Designing a minibinder against a bacterial DUF3024 domain-containing protein

Target sequence: MAVYKGIYGHQRYVPCDMITRCYEPREEKVAFTEIETHKIRKLVGMLCQKRSPEHIRDKLRCEYRIQNQDVIIFEVRPQWNNPSEETWAPFAKLKFIRSKNHWRLFWQRADMKWHKYGPLDSSRSLEELVAEIDADTHGCFFG

Starting binder sequence: DEEKELKKIIKKFEKVFDKIVKAFKKNKNNKEKREKIYKKFKSLFREFLILLATIPLSSVPPSNKKELEKLYNKLEKFRKKFYKWDQ

Here is the predicted structure of the unmutated complex.
Amino acid sequence: MAVYKGIYGHQRYVPCDMITRCYEPREEKVAFTEIETHKIRKLVGMLCQKRSPEHIRDKLRCEYRIQNQDVIIFEVRPQWNNPSEETWAPFAKLKFIRSKNHWRLFWQRADMKWHKYGPLDSSRSLEELVAEIDADTHGCFFG
Amino acid sequence: DEEKELKKIIKKFEKVFDKIVKAFKKNKNNKEKREKIYKKFKSLFREFLILLATIPLSSVPPSNKKELEKLYNKLEKFRKKFYKWDQ
């Protein structure tokens, strides 16, 4: 409830429990293990660190959040009119498909919906997908 | 001198943004072209955000600060239009 108004700066970010609860309940119940979470933190966290240079980090940075089997990556910046609040703009989503033991990569297109990332839409290697996001050869993630 | 250079930079951003807005309006019904326009806008907005994050706003002349704020508000308003455009 508090997530809707206060935490993420009033952008059109819809909380996970409103989006996913109704049609994929069983997959949403499986949490990442400690080993899986560590790997996500190492790989996606390092990407976010690389894309958040220290000299501009307080004004423009990259962060991630884990929501069920999704890892969502955001561009984060203070709001001009109220710097104590931030805009969290999602641009990439990594979804783990546990039954297939692989990751799928999504990006937001102009309609602001998640679409499969055509050039490399899935991989068993989280490392490979993180490298693809960082390379951004098609301008889909960072522009 | 420094004020003039920043004004030139702001004008360059404004020129590119005006072209993007014009192209977006002309291509409302063309999803492929709208996607290319969106990528150009994303790049422009990110470059502008990097500019804002790099310059010390407290030492920017008042006229430049007003111009930057006006452009930021225009870009942010236009970004919200993309969010509302469901196809």
């Amino acid at each position: 409830m508090a997530v809707y108004k206060g935490i993420y700066g009033h952008q059109r970010y819809v909380p996970c429990d409103m989006i996913t609860r109704c049609y994929e309940p069983r997959e949403e119940k499986v949490a990442f293990t400690e080993i899986e979470t560590h790997k996500i933190r190492k790989l996606v966290g390092m990407l976010c660190q690389k894309r958040s240079p220290e000299h501009i980090r307080d004004k423009l940075r990259c962060e991630y959040r884990i929501q069920n089997q999704d890892v969502i990556i955001f561009e984060v910046r203070p709001q001009w009119n109220n710097p104590s609040e931030e805009t969290w703009a999602p641009f990439a989503k990594l979804k783990f498909i546990r039954s297939k033991n692989h990751w799928r990569l999504f990006w937001q297109r102009a309609d602001m919906k998640w679409h499969k990332y055509g050039p490399l839409d899935s991989s068993r290697s989280l490392e490979e997908l993180v490298a693809e996001i960082d390379a951004d050869t098609h301008g889909c993630f960072f522009g | 001198d420094e004020e003039k250079e920043l004004k030139k930079i702001i004008k360059k951003f404004e020129k590119v943004f005006d072209k993007i807005v014009k192209a977006f309006k002309k291509n409302k019904n063309n999803k492929e072209k709208r996607e290319k326009i969106y990528k150009k806008f994303k790049s422009l907005f990110r470059e502008f955000l990097i500019l804002l994050a790099t310059i010390p706003l407290s030492s920017v002349p008042p006229s430049n600060k007003k111009e930057l704020e006006k452009l930021y508000n225009k870009l942010e308003k236009f970004r919200k239009k993309f969010y509302k455009w469901d196809q």

All structures and binding effects described here are predicted by computation, and none has been measured in a laboratory.

1. Do Leu49→Ala and Ala53→Ile together reduce predicted affinity relative to the starting binder, which serves as the template? Yes, greatly. In the template's second helix, Leu49 rests against target Leu60 and Arg77, and Ala53 against target Ile56. The variant has no reliable docking position. Shrinking one side chain may leave a gap while enlarging the other crowds the target, but their effects cannot be separated.

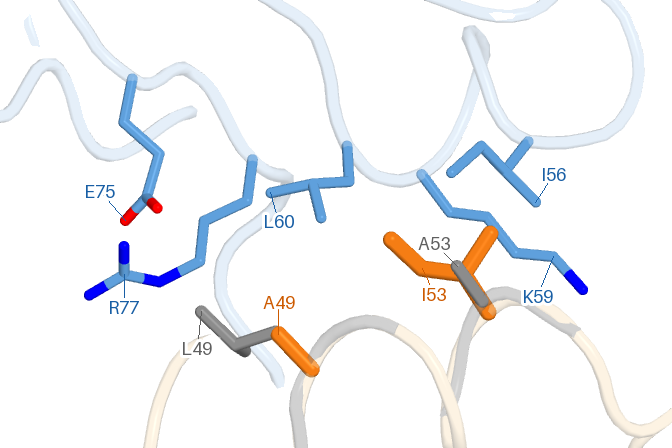
Leu49→Ala and Ala53→Ile, overlaid on the earlier pose near target Ile56, Leu60 and Arg77, with old side chains gray, new ones orange and target residues blue. These views use one predicted model apiece and draw its polar contacts as dashes; some don't hold up in repeat predictions, and the text doesn't count them.

2. How does a design with Tyr38→Met and Phe45→Tyr fare against the template? It is predicted to fare far worse. Both positions lie in the second helix, where Tyr38 meets target Arg109, Ala110 and Met112, and Phe45 meets target Arg77. The variant cannot be placed with confidence. Either losing the ring at 38 or adding a hydroxyl at 45 could be responsible.

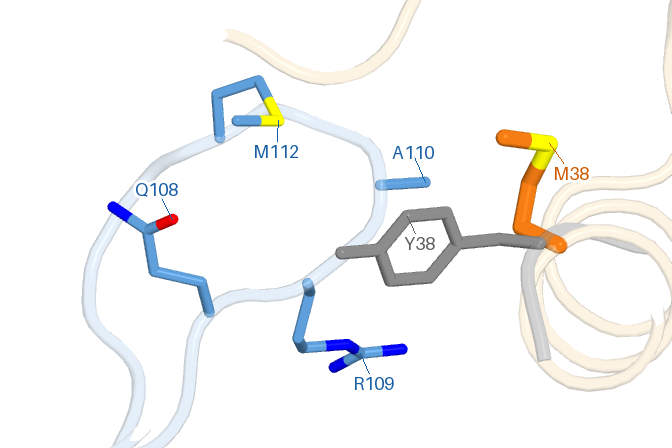
Tyr38→Met beside target Arg109, Ala110 and Met112.

3. Would you agree that Tyr72→Glu makes a better binder than the template? No, it is predicted to bind worse. Tyr72, in the third helix, lies against target Trp80. Glutamate still touches that tryptophan and adds a salt bridge to target Arg77, so the new charge pair apparently cannot make up for the broad aromatic surface.

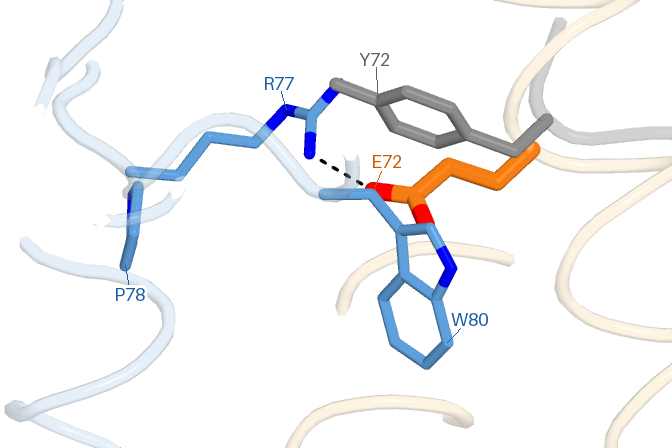
Tyr72→Glu beside target Arg77 and Trp80.

4. Is the predicted effect of Glu35→Gln, Leu52→Asp and Glu76→Phe positive, negative or null? Strongly negative. In the template, Glu35 and Glu76 form salt bridges with target Arg109 and Arg77 respectively, while Leu52 leans on target Trp80. The replacements remove both acidic partners and put a charge at a hydrophobic contact. No dependable complex emerges, and any of them could contribute.

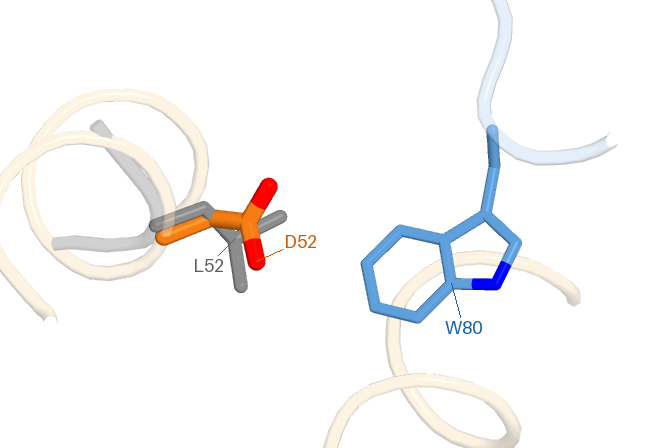
Leu52→Asp beside target Trp80, overlaid on the earlier pose.

5. How does the Tyr38→Phe design bind compared with the template? It is predicted to bind more tightly, and becomes the new template. Phenylalanine keeps the contacts with target Arg109 and Ala110, though that with Met112 is no longer steady, and binder Tyr83 now reaches target Asp111. The site seems to suit a ring without a hydroxyl, perhaps because a polar group is costly to bury there.

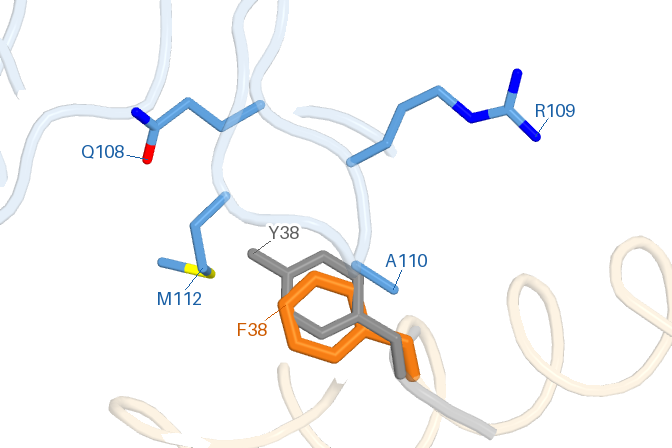
Tyr38→Phe beside target Arg109, Ala110 and Met112.

6. Do Lys11→Asn, Lys19→Ile and Leu49→Asn reduce predicted affinity? Yes, sharply. Positions 11 and 19, in the first helix, make no lasting target contact before or after. Asn49 keeps target Arg77 but loses Leu60, and binder Asp86 comes near the like-charged target Asp111. Poorer hydrophobic packing at 49 is plausible, although this design does not isolate it.

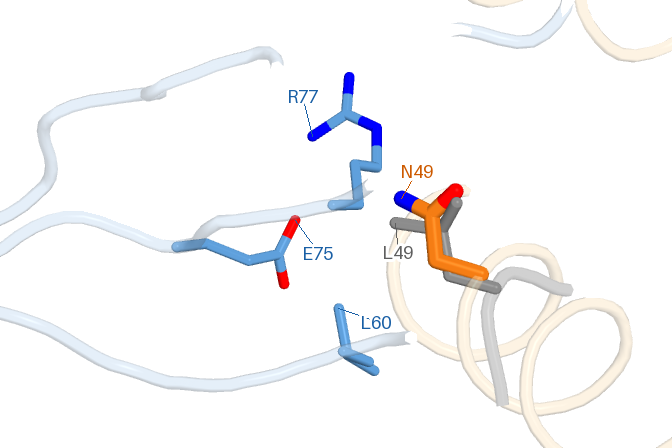
Leu49→Asn beside target Leu60, Glu75 and Arg77.

7. How does Glu69→Asn fare against the template? It is predicted to fare worse. Either side chain at this third-helix position touches target Trp80 and hydrogen-bonds to it. Elsewhere, binder Tyr83 loses target Asp111 while binder Lys42 gains target Phe142. These contacts do not readily explain the decline.

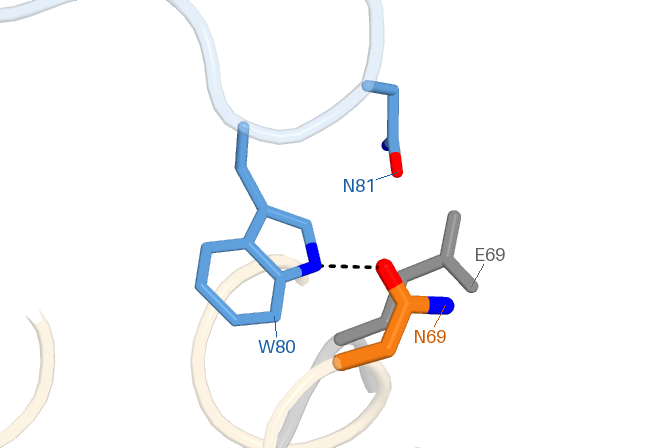
Glu69→Asn beside target Trp80 and Asn81.

8. Is a design with Lys11→Asn, Lys31→Glu and Leu49→Asn a better binder than the template? No, it is predicted to bind worse. Position 11 stays clear of the target, while Glu31, in the second helix, gains a salt bridge to target Arg109. Asn49 touches target Leu60 and Arg77 as leucine does, but its small polar amide may suit them poorly enough to outweigh that gain.

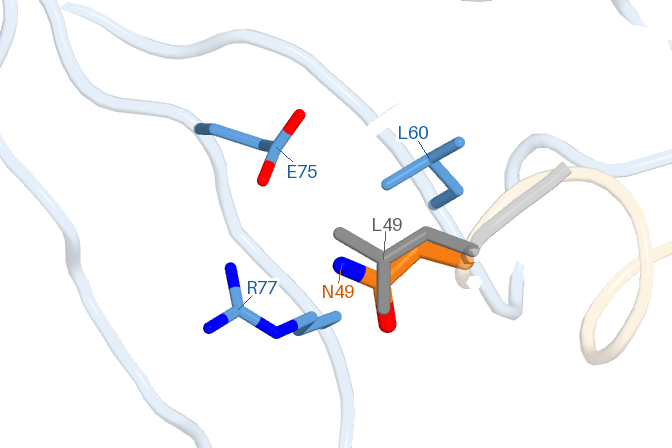
Leu49→Asn near target Leu60, Glu75 and Arg77.

9. Is the predicted effect of Lys11→Asn with Glu35→Asp positive, negative or null? Positive, and both replacements enter the template. Position 11 again makes no steady contact. The shorter Asp35 gives up touching target Trp107 but keeps the salt bridge to Arg109 and the hydrogen bond to the Ala110 backbone. A less flexible acid may hold these interactions at lower cost, though neither replacement is tested alone.

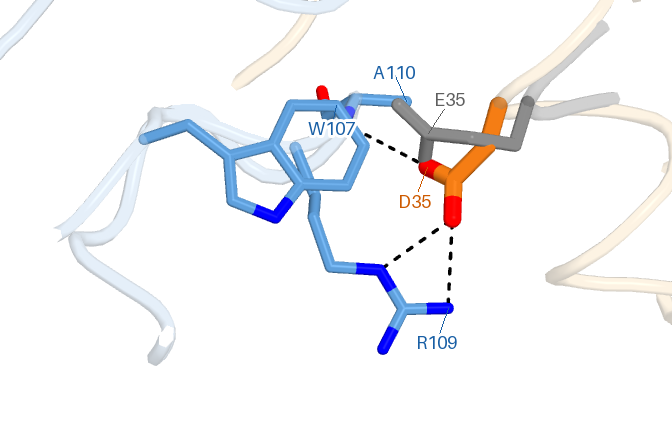
Glu35→Asp beside target Trp107, Arg109 and Ala110.

10. How does a design with only Leu49→Asn bind compared with the template? It is predicted to bind more weakly. Asparagine still meets target Leu60 and Arg77, while binder Lys39 and Lys42 lose packing against target His138 and Gly143 respectively. Here the replacement is isolated, and it suggests that position 49 needs leucine's hydrophobic bulk as well as proximity to the target.

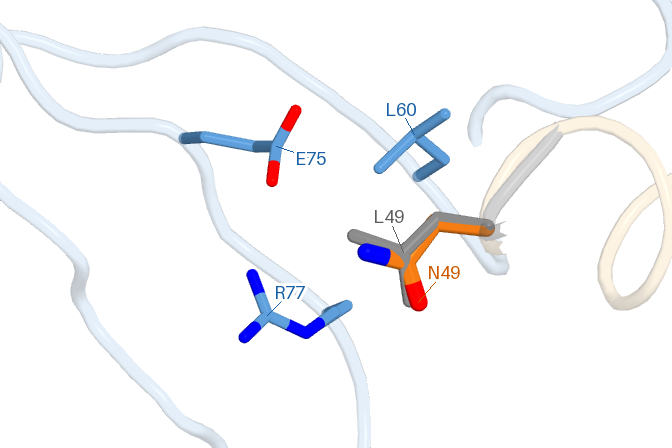
Leu49→Asn beside target Leu60, Glu75 and Arg77, with the old binder overlaid on the new pose.

11. Do Lys31→Glu, Lys39→Ile and Lys77→Glu reduce predicted affinity? No, they raise it, and all are carried into the template. Lys31 only grazes target Arg109, whereas Glu31 forms a salt bridge with it. Ile39, in the same helix, gives up lysine's packing and backbone hydrogen bond with target His138 but keeps Trp107, Gly139 and Cys140. Binder position 77 has no steady contact either way. Better charge matching and a more hydrophobic contact could both help, so the credit belongs to the set.

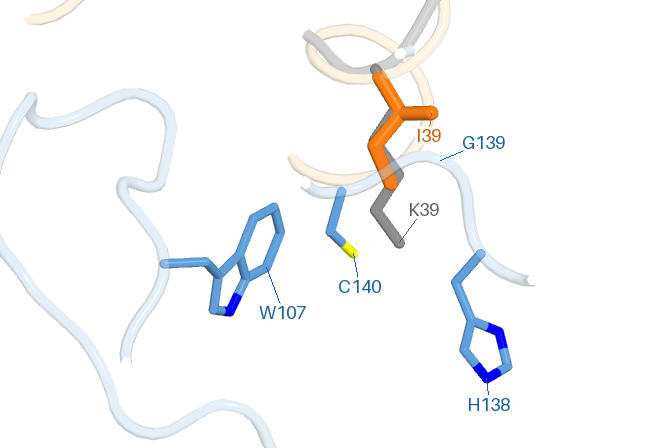
Lys39→Ile beside target Trp107, His138, Gly139 and Cys140.

12. How does Asn29→Lys fare against the template? It is predicted to fare about equally, and the template stays. Neither side chain at this loop position engages the target, which probably explains why the added charge matters little.

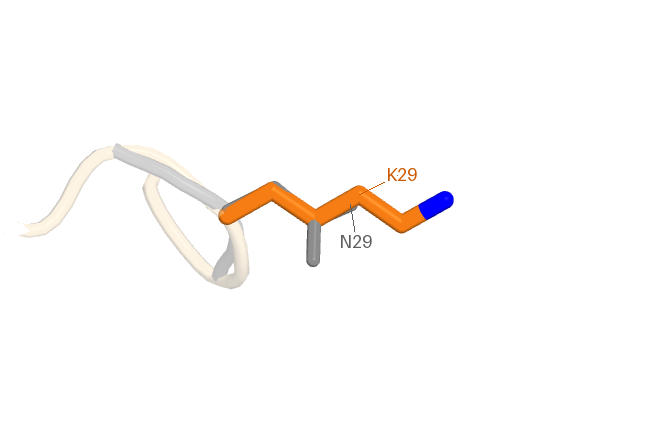
Asn29→Lys, with no target residue near enough to be drawn.

13. Would you agree that Ile10→Val makes a better binder? No, predicted binding is about equal, so it is not kept. This first-helix position has no lasting target contact with either residue, and the binder appears to tolerate losing a methyl group there.

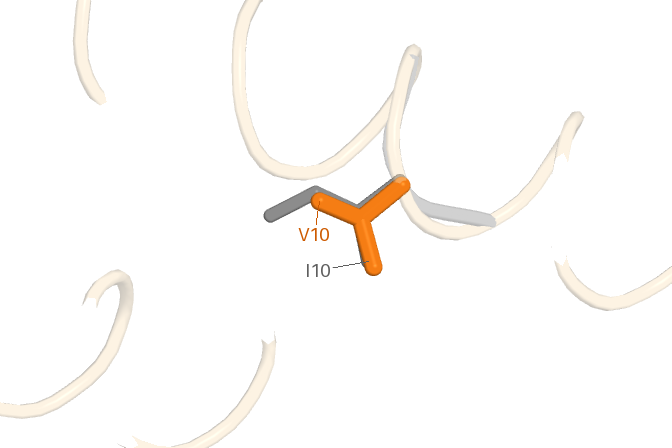
Ile10→Val, with no target residue close enough to appear.

14. Is the predicted effect of Leu49→Glu, Ile55→Val and Glu76→Ala positive, negative or null? Strongly negative. Glu49 forms a salt bridge with target Arg77 and touches Lys59 and Leu60. However, Ala76 loses its own bridge to that arginine, binder Tyr72 loses its hydrogen bond to it, and Val55, in a loop, no longer brushes target Lys59. Moving the acid from the third helix into a hydrophobic position looks like a poor trade, though the individual costs are unknown.

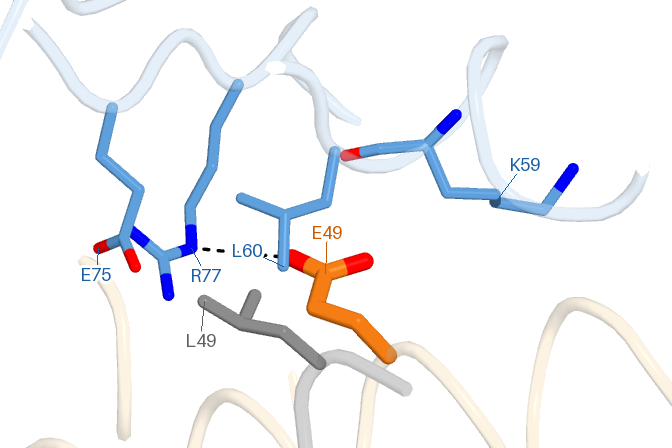
Leu49→Glu beside target Lys59, Leu60, Glu75 and Arg77.

15. How does the Ile55→Leu design bind compared with the template? It is predicted to bind about as well, and the template is unchanged. Both residues only skim target Lys59, so exchanging similar hydrophobic side chains at this edge seems to matter little.

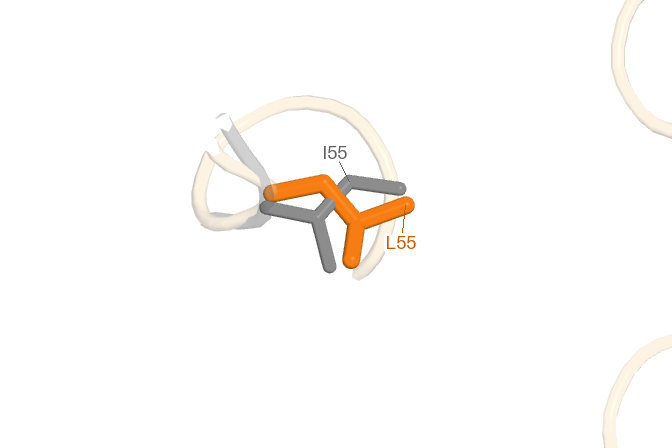
Ile55→Leu, with no target residue within drawing range.

16. Do Ile55→Val and Glu76→Arg reduce predicted affinity? Yes, severely, and no trustworthy bound arrangement is found. Ile55 has only a glancing contact with target Lys59 to lose, whereas Arg76 puts a positive charge where glutamate pairs with target Arg77. Repulsion is the likelier cause, but the valine's share is not tested separately.

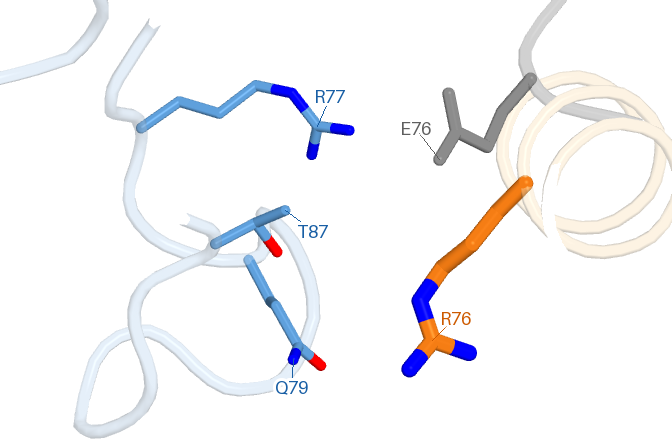
Glu76→Arg beside target Arg77, Gln79 and Thr87.

17. How does a design with Leu49→Gln and Ile50→Asn fare against the template? It is predicted to fare far worse. Leu49 sits against target Leu60 and Ile50 lightly touches it, but neither amide does, and both hydrogen-bond to target Arg77. That arginine loses its contact with binder Phe45 and its hydrogen bond with binder Tyr72, and comes near the like-charged binder Arg46. The new hydrogen bonds apparently cannot repay the disrupted packing.

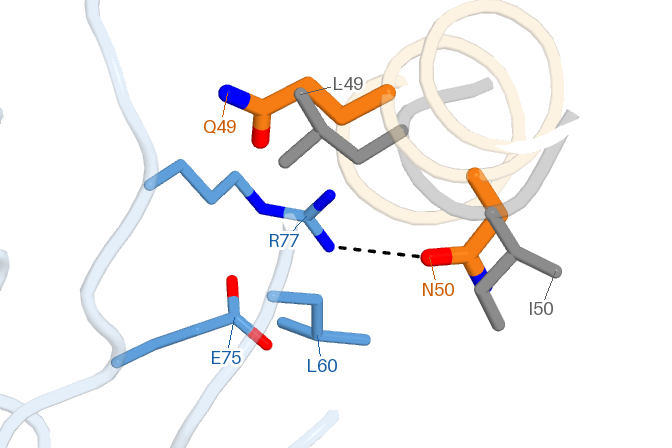
Leu49→Gln and Ile50→Asn beside target Leu60, Glu75 and Arg77.

18. Is a design with Ala53→Leu and Ile55→Met a better binder than the template? No, it is predicted to bind far worse. Ala53 fits against target Ile56 and Lys59, while leucine trades Ile56 for Leu60. Met55 loses isoleucine's faint contact with target Lys59. A larger residue at 53 may spoil a close fit, although the methionine could also contribute.

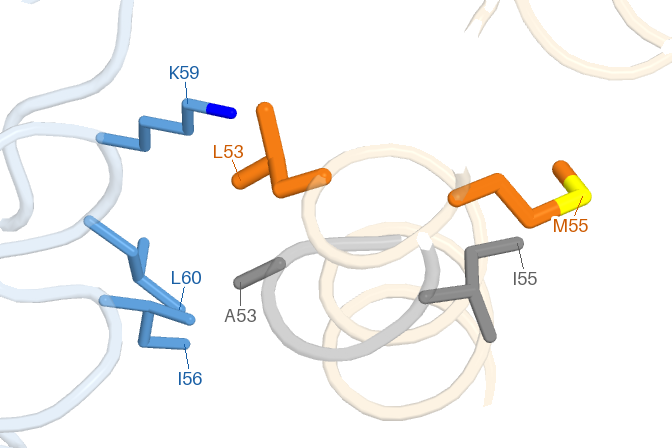
Ala53→Leu and Ile55→Met beside target Ile56, Lys59 and Leu60.

The best design overall is design 11, which carries Lys11→Asn, Lys31→Glu, Glu35→Asp, Tyr38→Phe, Lys39→Ile and Lys77→Glu. It is predicted to bind far better than the starting binder, with a confidently modelled interface.

Final binder sequence: DEEKELKKIINKFEKVFDKIVKAFKKNKNNEEKRDKIFIKFKSLFREFLILLATIPLSSVPPSNKKELEKLYNKLEEFRKKFYKWDQ

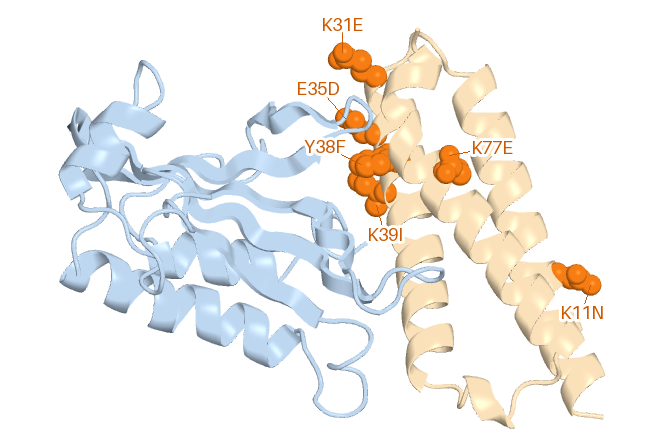
The whole final complex, with the target pale blue, the binder pale orange and side chains that differ from the start shown as orange spheres.

The predictions favor a binder whose second and third helices combine hydrophobic packing with acids facing the target's arginines. Around target Arg109, the best design has acids at binder positions 31 and 35, and phenylalanine is preferred to tyrosine at 38. Binder Ile39 covers target Trp107, Gly139 and Cys140, though its benefit, like those of Glu31 and Asp35, is seen only in combination. Binder Arg46 pairs with target Glu75 and Tyr83 rests on target Asp111 and Met112, but neither is varied.

Around target Leu60, Arg77 and Trp80, the predictions favor binder Leu49, an aromatic Tyr72 and glutamate over asparagine at 69. Evidence from combined replacements also supports keeping Phe45, Leu52, a small Ala53 and an acidic Glu76. They argue against polar or charged residues at 49, extra bulk at 53 and losing the acid at 76, and against giving up hydrophobic packing merely to gain a salt bridge or hydrogen bond. The single replacements tried at binder positions 10, 29 and 55, away from the interface or at its rim, make little predicted difference.